User: The target is an excisionase family DNA-binding protein from Micrococcales.

Target sequence: MTVEPATPAYPHGSDAEMARDALKVLRRAVDSHTDPRQPVEMTVADGGHLEMPGPAAELMIRILGKMAAGQGVTVIPMNAELSTQQAADLLNVSRPYLVRLLESGQIEFRKVGTHRRVMAESLYDYKRRALVAQKDAADELSALGQEMGLI

Starting minibinder: MSAKEKLEALKQRFLRALRTYVLSIPFPGGDVDPDRIDERMAEAVYRPDGEKEFVELVDKVLENSSNPEALKPKLELVKAIYRKLKELEAQ

Co-folded model of the target and the binder:
């Protein structure tokens, strides 16, 4: 099943301020829960009542935070397949480097004809592992500095 | 462990962490530097007169990064570790 990438949403006008206000309210509601699976209950202007699942509320908090900072937001489903250029852009790396990551098995992909389709979930798993490795490497450099009396 | 073995272990530990750190920086790791900066840094650690090249390579990483202010403290520490390893080697 092919999934189209989500269209970016950019804040404009008073959207950033509106997002900041909404974020305060939603964060407070979520932070009051002892169980993160608890839904967030909401009432809309026409009196309609809904429950937002806890995981969806947490995602909305991340979206509102980006908009409050004036940033555009794109939501990509876990089952999305990306082009190599899209994947490279998301990692902020060159396309040739991304292809090396694919060919080394660090990120899952499938071939469709001559094209590579990058598995979005695997891309984000790689990104998370790379961030952990970066932090561990930085901590190890600090540990060396301390052992050598440099800091 | 002998003093030589301890120094070699420190060099290897440094180079392993340095390689991971440098390759995680978007510009050098993302463009897979044709100069192979991480390999050149490793070579400079073992070359007796490698300090100038090592410092230039670290400065190149800093100057070409998207966020040099965030990287600067750690990359200055990297230079200091290199110099300390050379002091220990000369003893």
């Amino acid at each position: 099943m092919t999934v189209e990438p989500a269209t970016p949403a950019y804040p404009h006008g008073s959207d950033a301020e509106m997002a900041r206000d909404a974020l305060k309210v939603l964060r407070r509601a979520v932070d009051s829960h002892t169980d993160p699976r608890q839904p967030v209950e909401m009432t809309v202007a026409d009196g309609g009542h809904l429950e937002m699942p806890g995981p969806a509320a947490e995602l909305m908090i991340r979206i509102l935070g980006k908009m409050a900072a004036g940033q555009g937001v794109t939501v990509i489903p876990m089952n999305a397949e990306l082009s190599t250029q899209q994947a490279a852009d998301l990692l902020n790396v060159s396309r040739p480097y991304l292809v090396r990551l694919l060919e080394s098995g660090q990120i899952e992909f499938r071939k469709v004809g001559t094209h590579r389709r990058v598995m979005a979930e695997s891309l984000y798993d790689y990104k998370r592992r790379a961030l952990v490795a970066q932090k561990d490497a930085a901590d190890e450099l600090s540990a060396l500095g301390q052992e050598m009396g440099l800091i | 462990m002998s003093a030589k073995e301890k120094l070699e272990a420190l060099k290897q530990r440094f180079l392993r962490a340095l390689r991971t750190y440098v390759l995680s920086i978007p510009f050098p790791g993302g463009d897979v530097d044709p100069d192979r900066i991480d390999e050149r840094m490793a070579e400079a650690v073992y070359r007796p007169d490698g300090e100038k090249e090592f410092v230039e390579l670290v400065d190149k990483v800093l100057e070409n990064s998207s966020n040099p202010e965030a990287l600067k403290p750690k990359l200055e520490l990297v230079k200091a570790i290199y110099r300390k390893l050379k002091e220990l080697e000369a003893q």

Model: All structures and binding effects here come from a model's assessment of the interface, so they are computed, not measured.

User: What do p.Ser24His, p.Val32Phe and p.Val78Asp do to the binder?

Model: Computed binding stays about level, so they are not kept. His24, in helix 1, retains serine's contact with target Gln134, adds a backbone hydrogen bond there and reaches Ala130. Loop residue Phe32 grazes target Arg100. Asp78, in helix 4, still meets target Leu141, but binder Lys74 loses its contacts, so gains and losses may cancel.

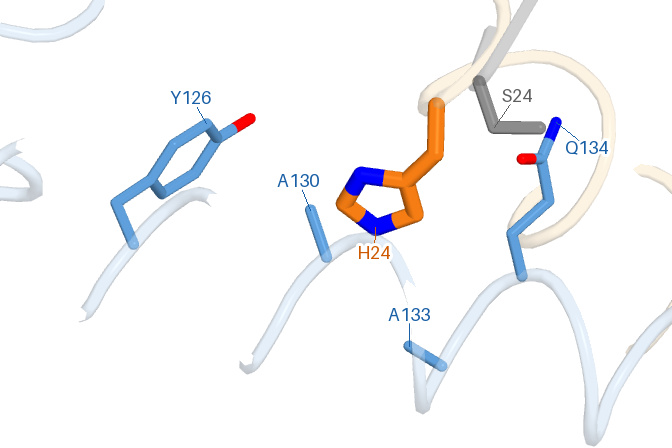
Binder p.Ser24His, with the old side chain gray, the new one orange, and target Tyr126, Ala130, Ala133 and Gln134 blue. Only one of the repeated predictions is pictured each time, with dashes for its possible hydrogen bonds; some don't hold up in repeat predictions, and the text doesn't count them.

User: What about p.Phe14Met, p.Ala17Arg and p.Ser24Arg, all in helix 1?

Model: Computed binding goes down, and the starting design stays. Binder Phe14 covers target Leu141 and Leu144, whereas methionine reaches only Leu144. Arg17 keeps alanine's contacts with target Glu140 and Leu141, and Arg24 gains a hydrogen bond to target Tyr126, but binder Leu10 leaves target Met148. Thinner hydrophobic packing may outweigh the new bond.

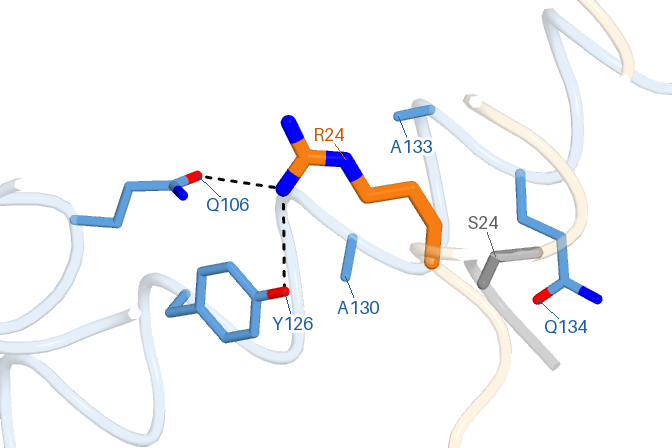
Binder p.Ser24Arg with target Tyr126, Ala130, Ala133 and Gln134.

User: How do p.Arg13Tyr, p.Asp31Asn and p.Leu85Ser fare?

Model: Computed binding goes down sharply, so they are dropped. The binder cannot be placed reliably, leaving only the old contacts as clues. Tyrosine cannot make Arg13's salt bridges to target Glu140 and Glu147, and serine lacks the hydrophobic bulk Leu85 sets against target Met148. Either loss could matter; binder Asp31 has no stable contact to lose.

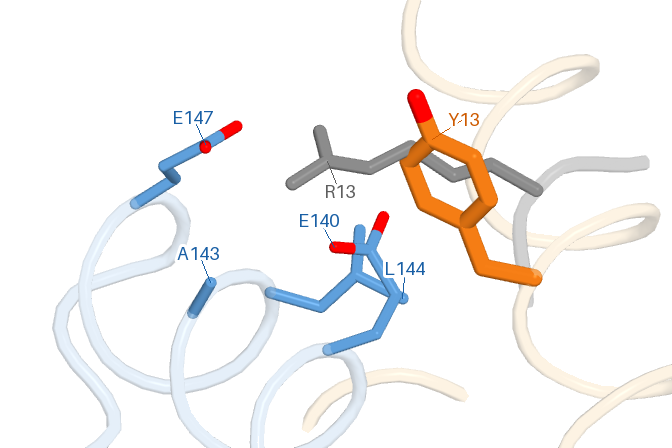
Binder p.Arg13Tyr, overlaid on the earlier pose, with target Glu140, Leu144 and Glu147.

User: And p.Arg13His, p.Ile81Trp and p.Lys84Met?

Model: This set sends computed binding far down and is discarded. Its placement is too uncertain to read contacts from. Mostly neutral histidine probably weakens the salt bridges, while the other mutations alter helix 4 where it meets target Met148 and Leu150. The trial cannot separate these effects.

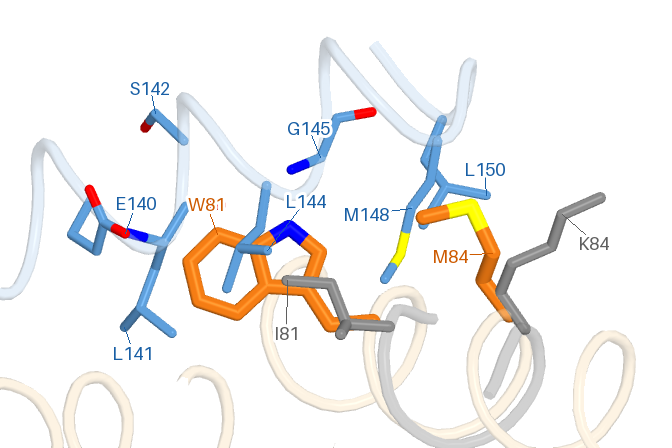
Binder p.Ile81Trp and p.Lys84Met, overlaid on the earlier pose, with target Leu141, Gly145, Met148 and Leu150.

User: What does p.Lys84Trp do?

Model: Computed binding hardly moves, so lysine stays. Both side chains lie against target Met148 and Leu150, suggesting that lysine contributes through its hydrocarbon stem more than its charge. Nearby, binder Leu77 gains contact with target Leu150 as binder Ile81 loses it.

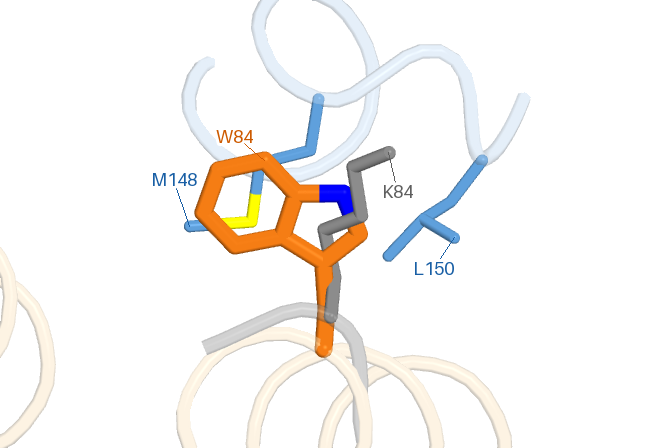
Binder p.Lys84Trp with target Met148 and Leu150.

User: What happens with p.Gln12Arg, p.Glu63Lys and p.Ala70Lys?

Model: Computed binding is essentially unchanged, and none is kept. These positions, in helices 1, 3 and 4, make no lasting target contact before or after, which probably explains why the extra positive charge matters so little.

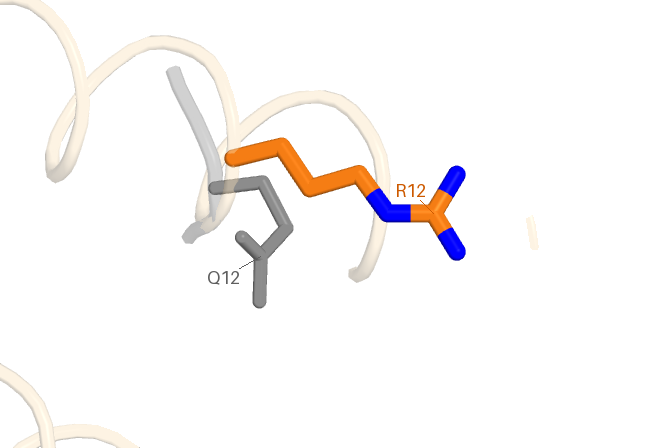
Binder p.Gln12Arg, with no target residue close enough to show.

User: How about p.Arg13Lys?

Model: Computed binding holds steady, and arginine remains. Lysine preserves the salt bridge to target Glu147 and the packing against Leu144, but lets go of Glu140. A long, positive side chain seems sufficient here, even without bridging both glutamates.

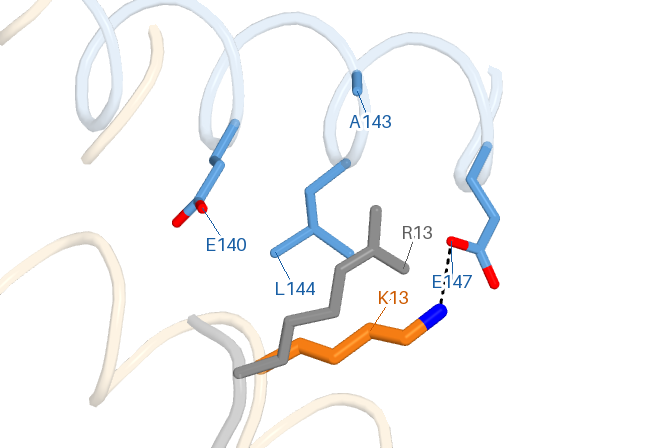
Binder p.Arg13Lys with target Glu140, Leu144 and Glu147.

User: And p.Asp31Glu?

Model: There is no appreciable change in computed binding, so it is left out. The mutation lengthens an acidic loop side chain, but neither version settles against the target.

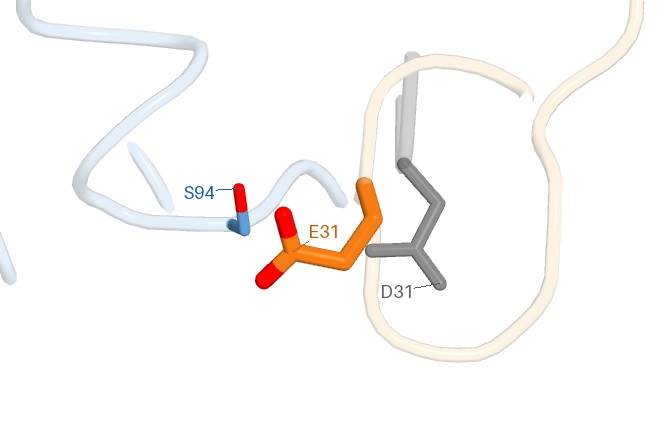
Binder p.Asp31Glu with target Ser94.

User: What does p.Ile81Trp do alone?

Model: Computed binding goes down, so isoleucine stays. It nestles among target Leu141, Gly145, Met148 and Leu150. Tryptophan trades target Leu141 for Leu144, which binder Phe14 then stops touching. The large ring may disturb packing that suits a compact, branched side chain.

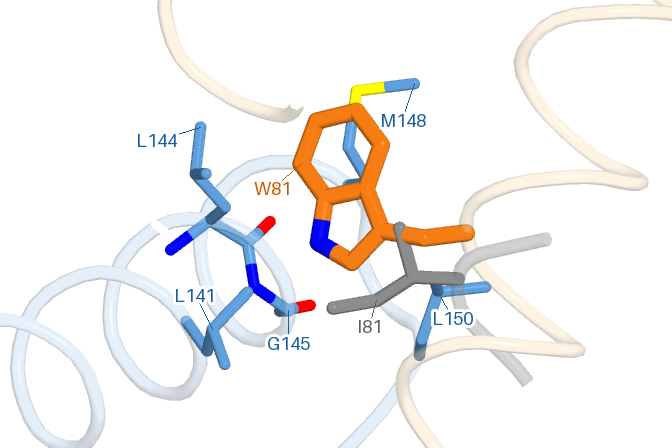
Binder p.Ile81Trp with target Leu141, Leu144, Gly145, Met148 and Leu150.

User: How does p.Val32Gln fare?

Model: It leaves computed binding about the same and is not adopted. Valine has no regular partner, while glutamine rests against target Val93 and Tyr97. Binder Pro26 loses target Asn92, however, so the loop may just exchange one foothold for another.

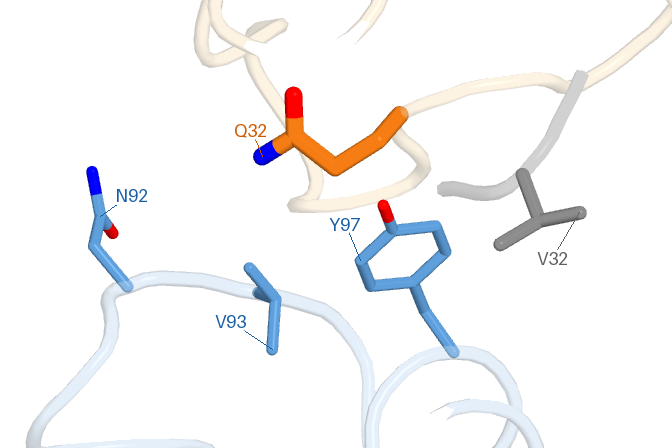
Binder p.Val32Gln, with the old binder overlaid on the new pose, beside target Asn92, Val93 and Tyr97.

User: What about p.Thr20Lys?

Model: Computed binding goes up, making this the best design so far. In helix 1, threonine sits against target Ala133 and Ala137; lysine forms a salt bridge with target Glu140. Its reach and positive charge probably suit this acidic stretch of the target helix.

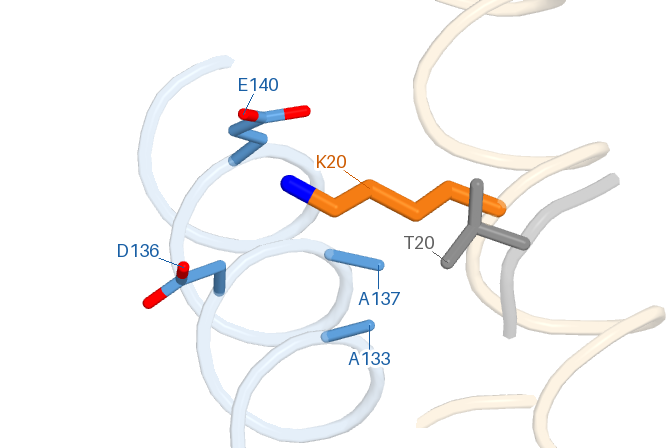
Binder p.Thr20Lys with target Ala133, Asp136, Ala137 and Glu140.

User: On that background, what do p.Phe27Tyr, p.Gly30Glu and p.Lys60Ile do?

Model: Together they move computed binding up, and all are carried forward. Binder Phe27 only brushes the target's Asn92 to Ser94 loop, whereas Tyr27 forms a backbone-to-backbone hydrogen bond with Ser94. Glu30 lies against target Ser94 and Pro96, where glycine made only faint contact with Ser94. Position 60, in helix 3, stays off the interface. A better-seated loop is plausible, though no single mutation can be credited.

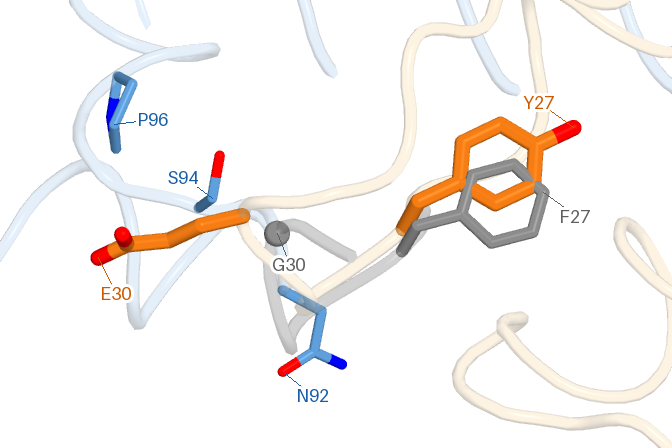
Binder p.Phe27Tyr and p.Gly30Glu with target Asn92, Ser94 and Pro96.

User: What comes of p.Pro28Thr, p.Glu30Thr and p.Leu85Tyr?

Model: Computed binding goes up, and all three join the best design so far. Thr28 gives up proline's backbone hydrogen bond to target Ser94, but binder Gly29 gains one. Thr30 keeps only target Pro96, and Tyr85 replaces leucine against target Met148. Binder Tyr27 now meets target Tyr97, and binder Leu77 reaches target Leu150. The benefit could come from the loop, helix 4 or both.

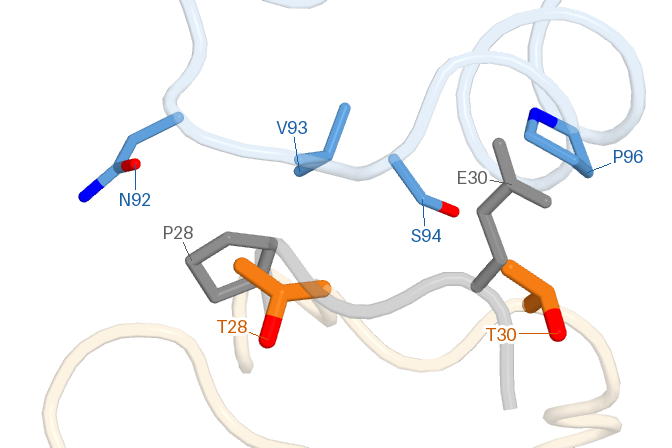
Binder p.Pro28Thr and p.Glu30Thr with target Asn92, Val93, Ser94 and Pro96.

User: And p.Thr30Tyr, p.Ser66Asn and p.Val78Leu?

Model: Computed binding goes down steeply, so none is kept. Tyr30 touches target Ser94 as well as Pro96, Asn66 loosens serine's contact with target Asn92, and Leu78 still meets target Leu141. Meanwhile binder Phe14 loses target Leu141, and binder Lys20 and Ser24 lose target Ala133. The larger side chains may collectively unseat helix 1.

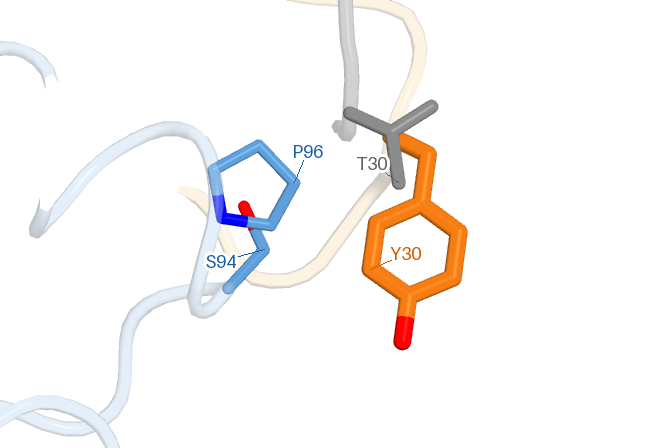
Binder p.Thr30Tyr with target Ser94 and Pro96.

User: How do p.Ala17Met, p.Ile25Phe and p.Thr28Asn fare?

Model: They take computed binding down by a large margin and are dropped. Met17 adds target Leu144 to alanine's contacts, Phe25 meets target Gln134 more fully than isoleucine, and Asn28, like threonine, skims the target loop. But binder Phe14 loses target Leu141, and binder Lys20 loses target Ala133 and Ala137. Added bulk may displace more useful packing.

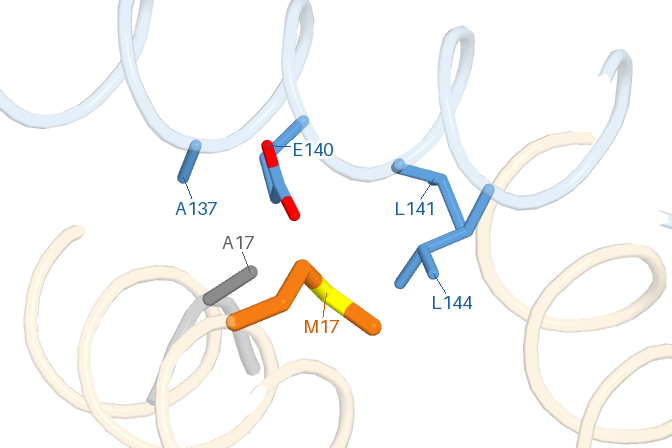
Binder p.Ala17Met with target Ala137, Glu140, Leu141 and Leu144.

User: What does p.Tyr27Phe do?

Model: Computed binding goes down, so tyrosine stays. Both residues make the backbone hydrogen bond with target Ser94 and lie against target Tyr97. This trial isolates the hydroxyl group as useful in this design, but the contacts do not explain why.

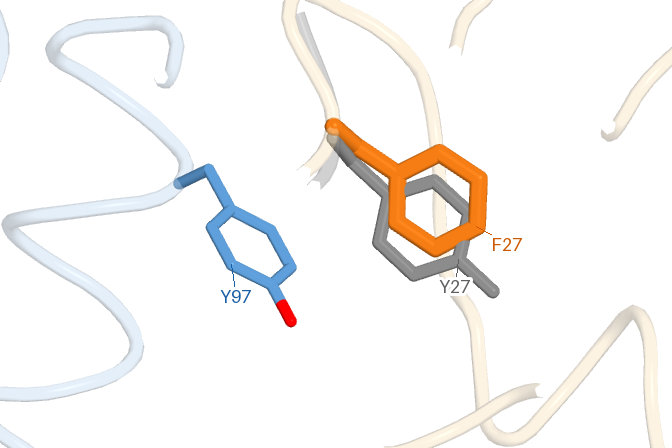
Binder p.Tyr27Phe with target Tyr97.

User: What about p.Phe14Asp, p.Ala17Gly and p.Leu77Phe?

Model: Computed binding goes down greatly, and the set is discarded. No dependable bound arrangement emerges. Aspartate would put a charge where Phe14 covers target Leu141 and Leu144, glycine may destabilize helix 1, and phenylalanine may crowd Leu77's place beside target Leu150 and Ile151. Any of these could contribute.

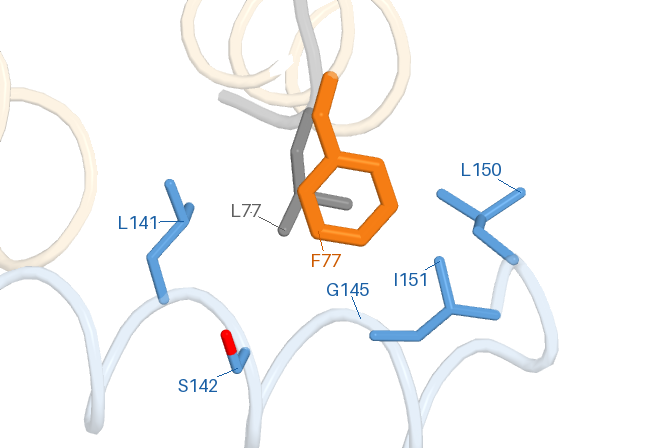
Binder p.Leu77Phe, overlaid on the earlier pose, with target Leu141, Leu150 and Ile151.

User: What happens with p.Leu23Ile, p.Ile25Ser and p.Leu88Ile?

Model: Computed binding goes down, leaving the best design so far unchanged. Binder Ser25 and Ser24 gain hydrogen bonds to target Gln134, but glancing contacts disappear between binder positions 23, 25 and 88 and target Tyr126, Tyr97 and Met148, respectively. Hydrogen bonds must compete with water, so they may not repay the lost hydrophobic surface.

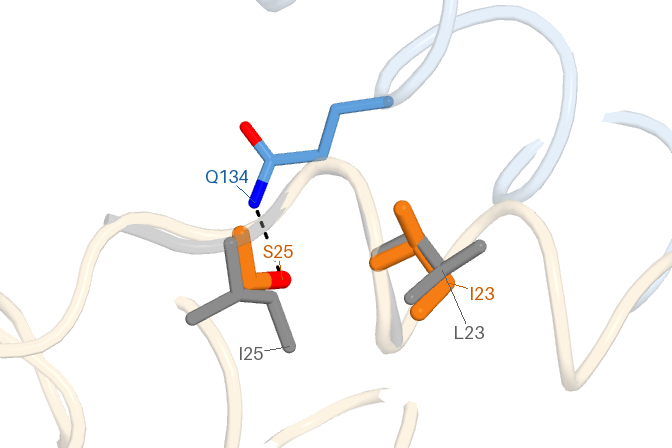
Binder p.Ile25Ser and p.Leu23Ile with target Gln134.

User: Which design ranks highest overall?

Model: The one carrying p.Thr20Lys, p.Phe27Tyr, p.Pro28Thr, p.Gly30Thr, p.Lys60Ile and p.Leu85Tyr. Its computed binding is far above the starting design's, and its interface is predicted with confidence.

Its sequence: MSAKEKLEALKQRFLRALRKYVLSIPYTGTDVDPDRIDERMAEAVYRPDGEKEFVELVDIVLENSSNPEALKPKLELVKAIYRKYKELEAQ

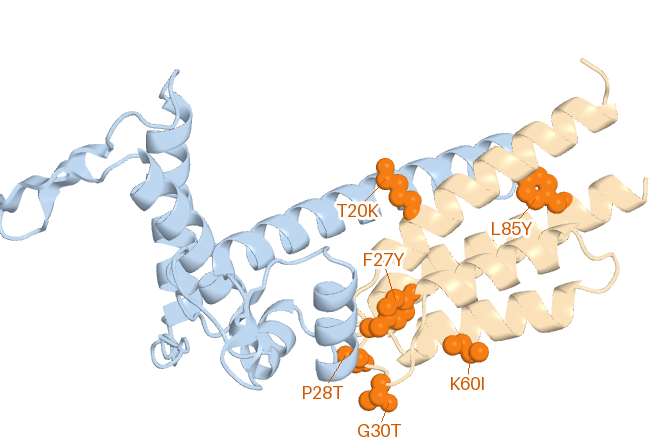
The whole final complex, with the target pale blue, the binder pale orange and side chains that differ from the start as orange spheres.

User: What does this target want from a binder?

Model: The predictions favor hydrophobic cover over target Leu141, Leu144, Met148, Leu150 and Ile151. Binder helix 1 supplies aromatic Phe14 and Tyr21 around a small Ala17. Helix 4 supplies aliphatic Leu77, Val78 and Ile81, along with Tyr85 and the stems of Lys74 and Lys84. Position 84 also tolerates tryptophan.

Beside that patch, they favor long, positive side chains: arginine or lysine at binder position 13 for target Glu147, and lysine at 20, which pairs with target Glu140 when introduced and with Asp136 in the final design.

In the binder loop, they favor tyrosine over phenylalanine at 27, against target Tyr97, with backbone hydrogen bonds to target Ser94. The final design also sets Thr30 against target Pro96 and pairs Asp33 with target Arg100.

They argue against tryptophan at binder position 81. Less certainly, because those mutations come in groups, they argue against replacing Phe14 or Ala17, or removing the positive charge at 13. New contacts that cost existing hydrophobic packing tend not to raise computed binding.